An isoleucine flanked by two lysines marks the binding site on this target, a bacterial nuclear transport factor 2 family protein. The three sit in a loop, offering a nonpolar patch with positive charge on either side.

Target sequence: MKKIITILFLANLSLSGFSQSIQNYKIKTTSNAEDRTMMLDILRANLYQEFEQELVFVVNHLKVGNNYAWFEGEAQRKDRQEIILPNYDYDCCHVEALFKKINGKWYLVKSGAFSTDVWWDGIWEDHEDAPRAIFN

Starting minibinder, 78 residues: SRALRREIARARRFRDLFAILIQVLENKEEFIVDDKDDFVNFAFLKPYLGVTREEQLEKARADFAEQQALLEELEAQQ

The two are predicted to dock like this:
């Protein structure tokens, strides 16, 4: 009985080891800070090009695996003012983005901000080398 | 009600954040609290500064348990 329970526990730890190849970046740590900040800076710069407003995020989701990262969050203006939207076809304030790391640098694969659609539904079908677990 | 659903969502968000913090601390990682990237984590994690990792774990586990208890109470009202 004890030996069987121990074996099952060790086997579960081994399976958990494989799942740990997905890293959770929601909380900034010394080990993830460089990559985490690089990705968020890229997204902020991309949004600045469209909206001409300096943003900071509420990070609701940021998971990394196989050199891909999936971000879900909410934007806030750095100056604490209300985000200015171009017209009625925008819905504040959710932001989503898929990133890929190539040769040690992160690139924005696809992003959407203030969309009235769930534009990212099924995005994993277009990027099969991205682990499904980064989207969950 | 709409207000109740919002309170449930808020409690889940905080419980899940504390669960992640516990994992970070158990893995002996150092979290960083600044307002460069995200203001909510800055304000939320600031109370954890200036104490030992053991004290941080004790607080994080207590905060998790508080949110879990709140969530159970709110869900019972549905």
């Amino acid at each position: 009985m004890k030996k069987i329970i121990t074996i099952l526990f060790l086997a579960n730890l081994s399976l958990s080891g494989f799942s740990q190849s997905i890293q959770n970046y929601k909380i900034k740590t010394t080990s993830n800070a460089e990559d985490r900040t690089m990705m968020l800076d890229i997204l902020r710069a991309n949004l600045y090009q469209e909206f001409e407003q300096e943003l900071v995020f509420v990070v609701n989701h940021l998971k990394v695996g196989n050199n891909y990262a999936w971000f879900e969050g909410e934007a806030q203006r750095k100056d604490r003012q209300e985000i200015i939207l171009p017209n009625y076809d925008y819905d504040c304030c959710h932001v989503e983005a898929l990133f890929k790391k190539i040769n040690g640098k992160w690139y924005l694969v696809k992003s959407g901000a203030f969309s009235t659609d769930v534009w990212w539904d099924g995005i994993w079908e277009d990027h099969e080398d991205a682990p499904r677990a980064i989207f969950n | 009600s709409r207000a109740l659903r919002r309170e449930i969502a808020r409690a889940r968000r905080f419980r899940d954040l504390f669960a992640i913090l516990i994992q970070v601390l158990e893995n002996k990682e150092e979290f960083i609290v600044d307002d460069k990237d995200d203001f909510v984590n800055f304000a939320f994690l600031k109370p954890y500064l200036g104490v030992t990792r053991e004290e941080q774990l004790e607080k994080a586990r207590a905060d998790f348990a508080e949110q879990q208890a709140l969530l159970e109470e709110l869900e019972a009202q549905q």

That isoleucine is target I27. The binder's first helix lies against it, the following binder loop runs past target K28 toward R36 and R44, and the second helix begins beside a target strand. Every structure and binding change here is a computational prediction, with none observed in an experiment. Each variant mutates the working design, meaning the best binder so far.

## Position 49

Binder L49 lies in a loop and has no lasting contact with the target. What follows from L to E at position 49?

Result: The mutation is predicted to improve binding and joins the working design. E49 makes no lasting contact either, though salt bridges rearrange elsewhere, with binder D35 reaching target R36. Any benefit is probably indirect.

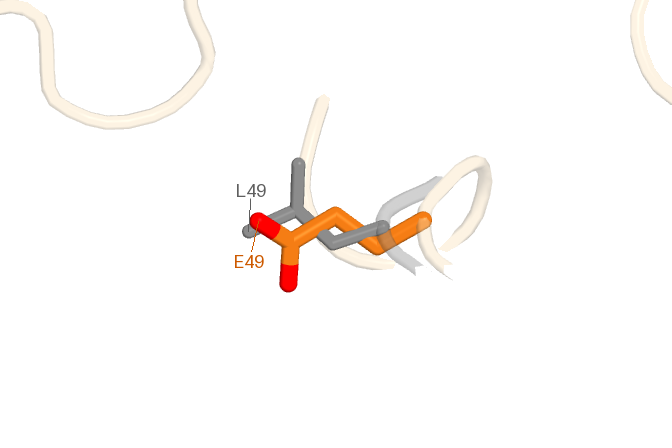
L to E at position 49, with the old side chain gray and the new one orange; target residues, blue in close-ups, are too distant to appear. Dashes in these pictures mark polar contacts in a single prediction; only those that persist from model to model count as bonds in the text.

## Positions 36 and 37

In the binder loop, K36 has no steady partner. D37 forms salt bridges with target K28 and R44, hydrogen-bonds to target T37 and rests against target L40. What about K to I at position 36 with D to I at position 37?

Result: The pair is predicted to impair binding severely and is dropped. No reliable pose emerges. Losing the aspartate's polar contacts is a plausible cause, but neither mutation is tested alone.

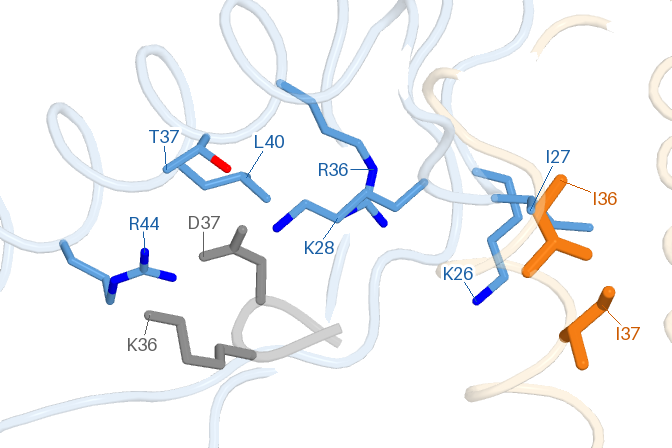
Isoleucines at positions 36 and 37, overlaid on the earlier pose near target K28, R36, T37, L40 and R44.

## Positions 13 and 39

Binder R13, in the first helix, makes no steady contact. F39, in the second, touches target V56, F57, V58 and Q76 and shares a backbone hydrogen bond with F57. How does R to N at position 13 fare alongside F to P at position 39?

Result: The modelled interface improves, and both mutations are kept. N13 has no steady partner here, and P39 touches only target V56. Proline may suit the start of a helix by restricting the backbone, although this variant cannot divide the credit.

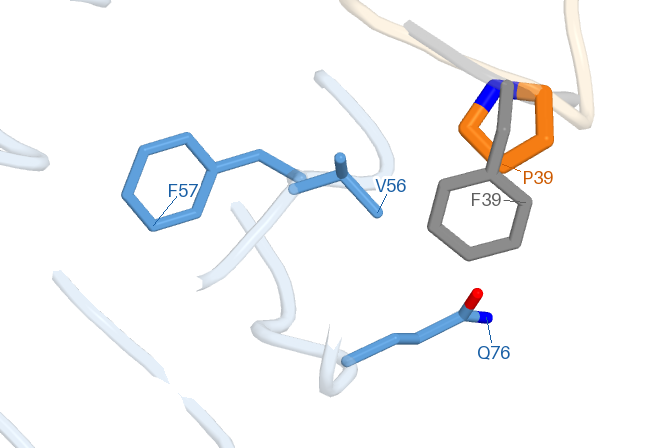
F to P at position 39 near target V56, F57 and Q76, with the old binder overlaid on the new pose.

## Positions 30 and 45

Binder E30, in the loop, pairs its backbone with target T30, while L45 in the second helix grazes target I27. What comes of E to D at position 30 with L to A at position 45?

Result: The modelled interface deteriorates sharply, so neither is kept. D30 retains the backbone bond, but A45 loses touch with the target. The shorter acid, the loss of leucine's bulk, or both could be responsible.

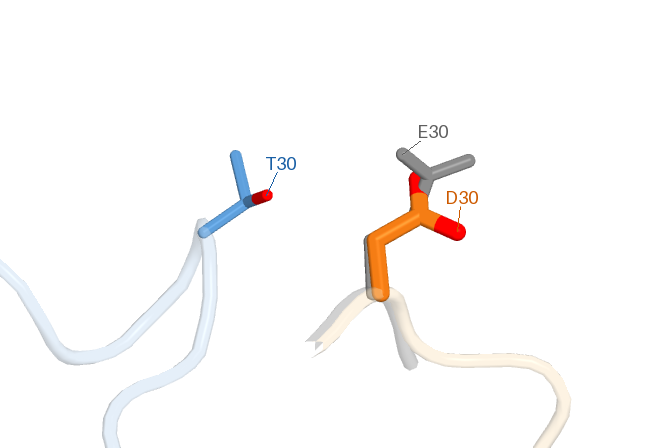
E to D at position 30 beside target T30.

## Position 39

Binder P39 rests against target V56. What does P to K at position 39 do?

Result: It is predicted to be very harmful, and proline stays. K39 still touches target V56 but brings positive charge near target R80. Repulsion and a less constrained backbone may both contribute.

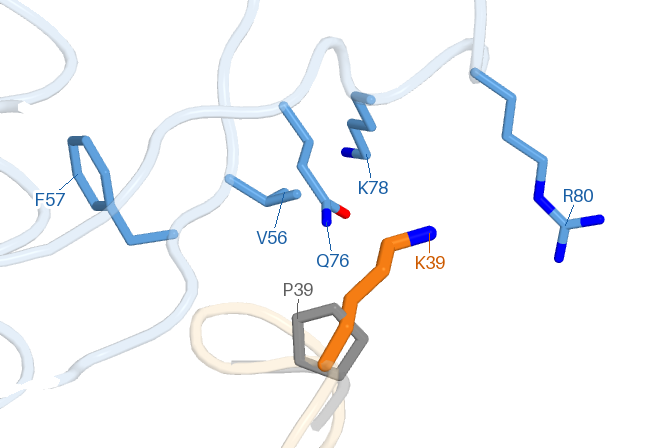
P to K at position 39 with target V56, F57, Q76, K78 and R80.

## Position 23

Binder Q23 sits in the first helix without a steady target partner. Does Q to F at position 23 matter?

Result: The mutation is predicted to be harmless but offers no clear gain, so it is left out. F23 finds no partner either, suggesting that the ring has nothing to bury itself against.

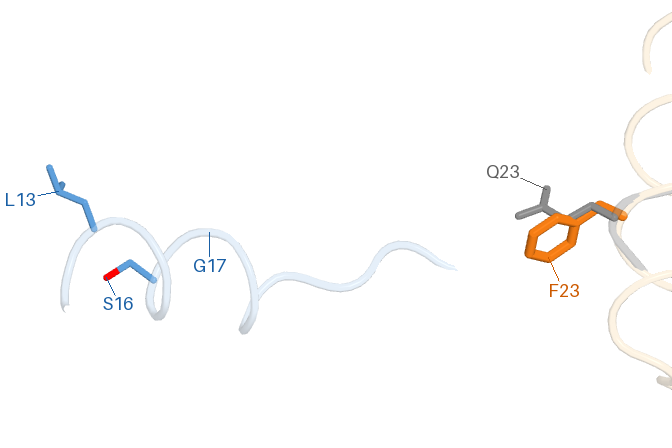
Q to F at position 23 with target L13, S16 and G17.

## Position 38

Binder D38, in the loop, forms a salt bridge with target K26, touches target V58 and V59, and hydrogen-bonds to the latter's backbone. How does D to M at position 38 turn out?

Result: It is predicted to impair binding greatly and is discarded. The pose shifts, and M38 makes backbone bonds with target F57 and V59. These apparently cannot replace the contacts of a short, charged side chain.

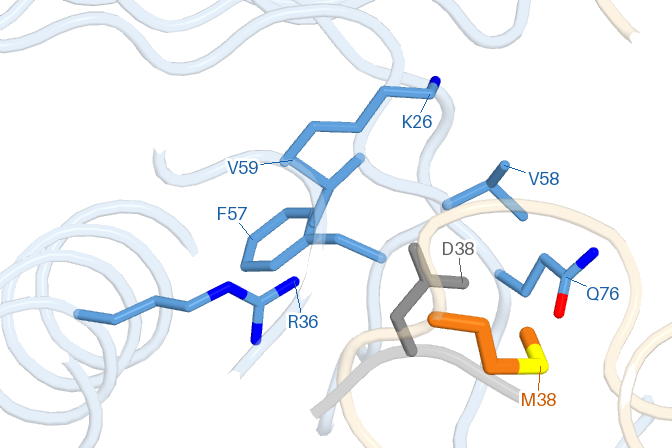
D to M at position 38 among target K26, R36, F57, V58 and V59.

## Position 41

Binder N41, in the second helix, hydrogen-bonds to both the backbone and side chain of target K26. What happens with N to D at position 41?

Result: The modelled interface deteriorates badly, and asparagine is retained. The binder shifts, leaving the new aspartate without steady contact. An amide can donate hydrogen bonds whereas a carboxylate only accepts them, which may explain the difference.

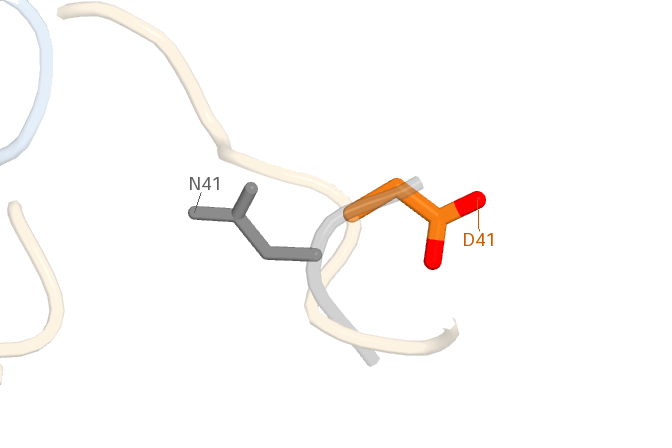
N to D at position 41, with the old binder overlaid on the new pose and no target residue near enough to draw.

## Position 44

Binder F44 belongs to the second helix and makes no sustained target contact. What is the effect of F to A at position 44?

Result: This mutation is predicted to be helpful and is carried forward. A44 also stays clear of the target. Binder N13 and D16 now meet target K26, while binder D37 loses two salt bridges, so the contacts offer no simple explanation.

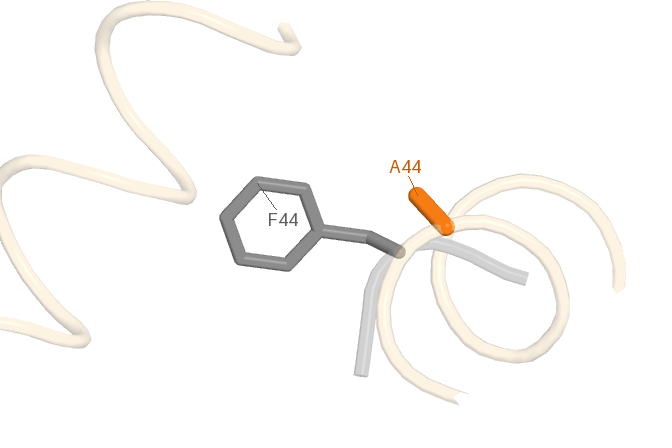
F to A at position 44, with no target residue within drawing range.

## Positions 36 and 37 again

Binder K36 now brushes target V56. D37 touches target L40, forms a salt bridge with target R44 and pairs its backbone with target F57. What about K to L at position 36 with D to L at position 37?

Result: Together they are predicted to be very harmful and are rejected. As with the isoleucines, the binder cannot be placed with confidence. This stretch seems to need at least one of its charged side chains.

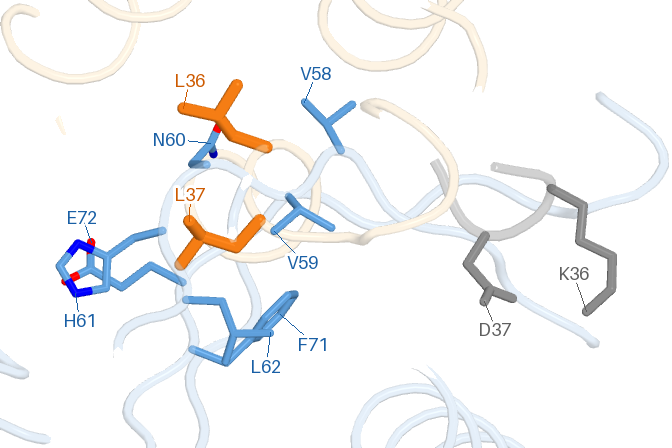
Leucines at positions 36 and 37, overlaid on the earlier pose with target V58, V59, N60 and H61.

## Positions 17 and 30

Binder L17, in the first helix, lies against target K26 and I27, while E30 touches target T30 and bonds to its backbone. How does the design respond to L to Y at position 17 with E to H at position 30?

Result: The modelled interface deteriorates markedly, and both are dropped. The new residues keep the same partners, so their contacts reveal neither the cause nor which mutation matters.

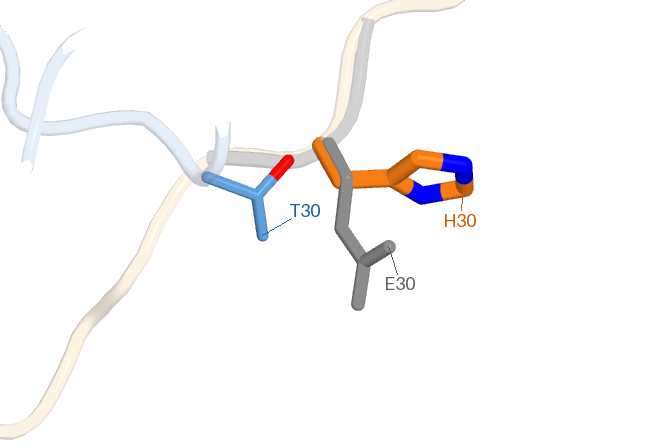
E to H at position 30 next to target T30.

## Position 41 again

In the working design, N41 now only skims target K26, V58 and V59. What does N to E at position 41 bring?

Result: It is predicted to impair binding strongly and is set aside, although E41 forms a salt bridge with target K26. Both acids fare poorly here, perhaps because they add negative charge near binder D38.

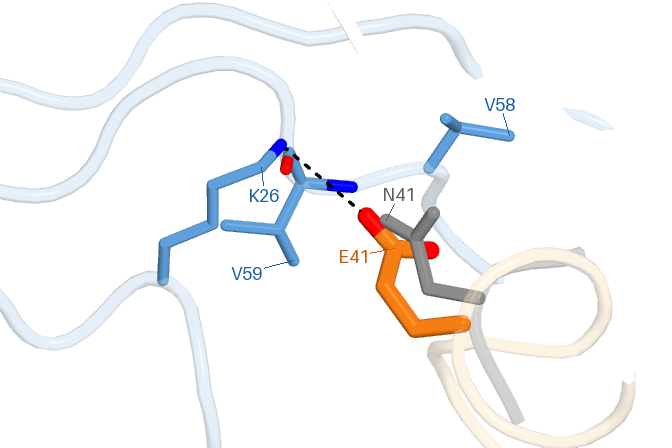
N to E at position 41 with target K26, V58 and V59.

## Position 13

Binder N13 now hydrogen-bonds to target K26. How does N to E at position 13 compare?

Result: The mutation is predicted to be harmful, so N13 stays. E13 makes a salt bridge with target K26, while binder D16 loses contact with that lysine. The two acids may compete for one partner.

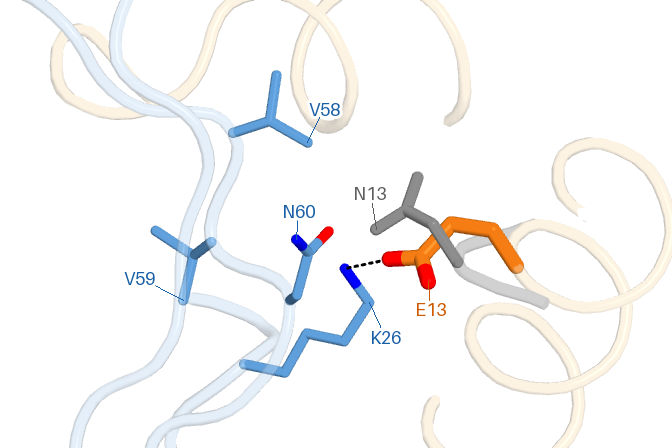
N to E at position 13 near target K26, V58, V59 and N60.

## Position 34

Binder D34, in the loop, has only glancing contact with target K28. What follows from D to Q at position 34?

Result: The modelled interface deteriorates steeply, and the mutation is dropped. Q34 lies against target K28 and hydrogen-bonds to it, but binder K36 now sits near the similarly charged target R44. Removing an acid may upset the loop's charge balance.

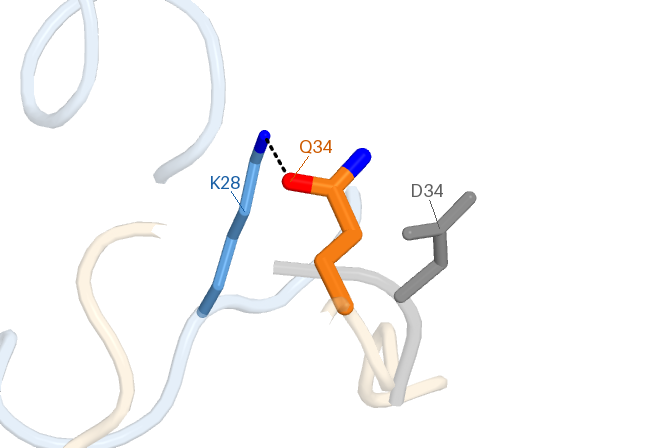
D to Q at position 34 beside target K28.

## Position 24

Binder V24, in the first helix, sits against target T29. What happens with V to Y at position 24?

Result: Tyrosine is predicted to be highly harmful and is not adopted. It touches target I27 and T29 and hydrogen-bonds to the backbone of target N24. Those contacts do not explain the loss, though the ring may be too bulky.

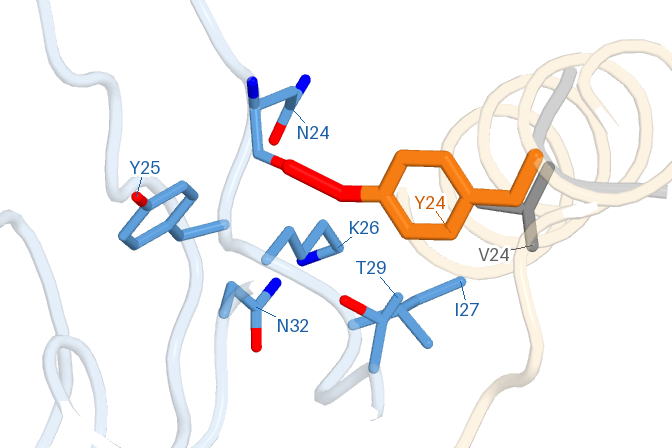
V to Y at position 24 among target N24, I27 and T29.

## Position 24 again

With binder V24 still against target T29, what about V to S at position 24?

Result: Serine is predicted to impair binding, and valine remains. S24 has no steady contact, and binder I32 loses its packing against target T30. Taken with tyrosine, this suggests a preference for a compact nonpolar side chain.

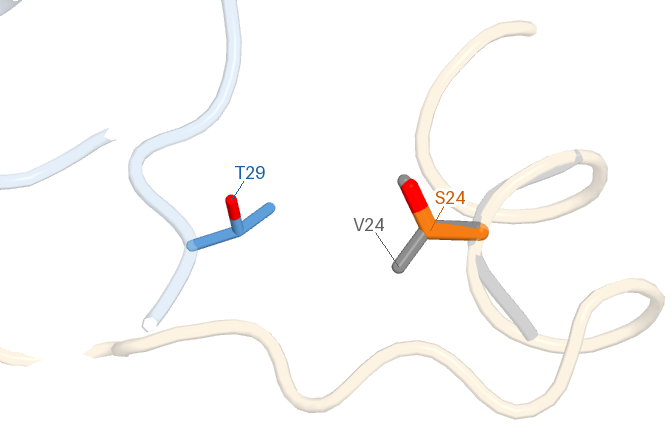
V to S at position 24 beside target T29.

## Position 20

Binder I20, in the first helix, touches target N24 and I27. How does I to T at position 20 fare?

Result: The modelled interface holds about level, and the working design keeps isoleucine. T20 still touches target I27 and hydrogen-bonds to target N24, plausibly trading some nonpolar contact for a polar one.

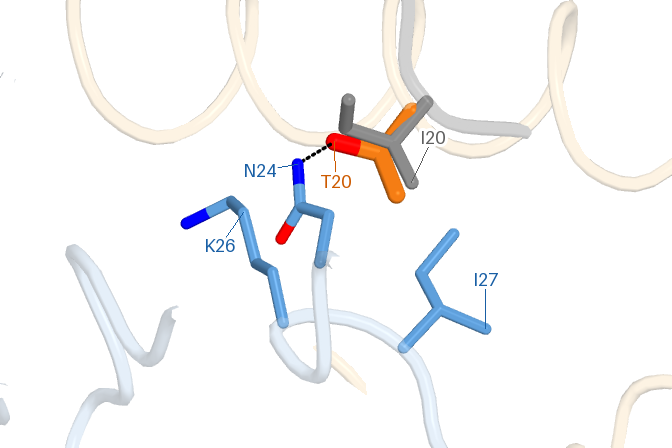
I to T at position 20 with target N24, K26 and I27.

## Position 39 again

Binder P39 continues to touch target V56. What does P to F at position 39 do on its own?

Result: Restoring phenylalanine is predicted to be harmful, so proline is kept. F39 reaches target V56, K78 and R80, while binder D35 loses its contacts with target K28 and R36. Proline outranks both lysine and phenylalanine, possibly because it shapes the adjoining loop.

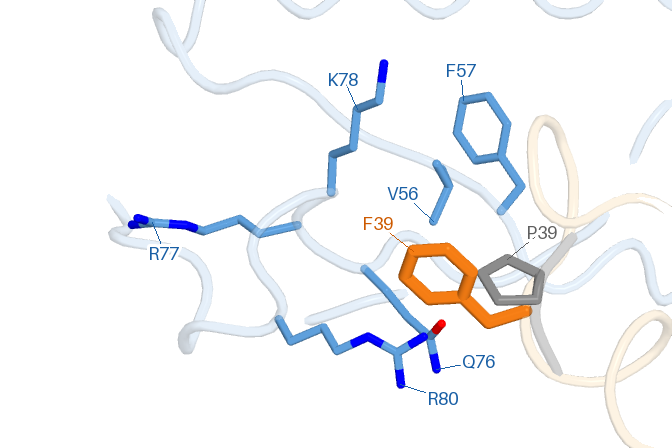
P to F at position 39 with target V56, K78 and R80.

## What the target favors

The best design overall carries L to E at position 49, R to N at position 13, F to P at position 39 and F to A at position 44. Together they are predicted to improve binding greatly over the start, and the interface is modelled with confidence.

Final sequence: SRALRREIARARNFRDLFAILIQVLENKEEFIVDDKDDPVNFAALKPYEGVTREEQLEKARADFAEQQALLEELEAQQ

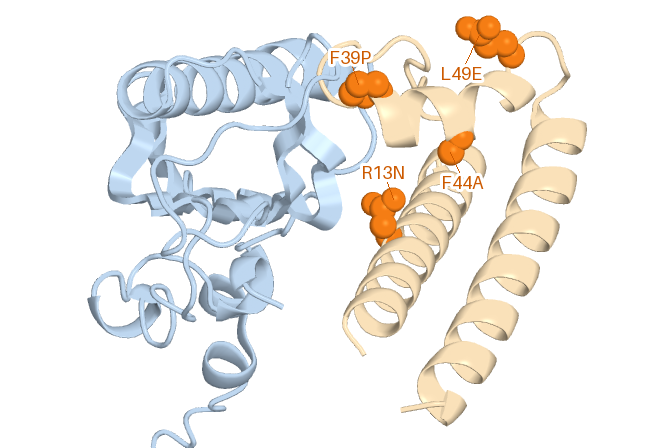
The whole final complex, with the target pale blue, the binder pale orange and side chains that differ from the start as orange spheres.

The predictions favor a largely nonpolar helix face, with binder L17, I20 and L21 around target I27 and a compact valine at position 24 against target T29. Position 20 also accepts threonine. Binder E30 and I32 then pair their backbones with target T30 and K28.

Further along, the predictions favor an acidic loop. Binder D35 and D37 meet target R36 and R44, binder D38 bonds to the backbone of target V59, and aspartate is preferred to glutamine at position 34. The second helix does best with proline at position 39 and neutral asparagine at position 41, while V40 between them touches target V58. Away from the interface, alanine at position 44 and glutamate at position 49 are preferred to the original large nonpolar residues.

The predictions argue against making positions 36 and 37 both hydrophobic, putting methionine at position 38, placing lysine near target R80, or using tyrosine or serine at position 24. They also disfavor glutamate at positions 13 and 41, even though each gains a salt bridge to target K26.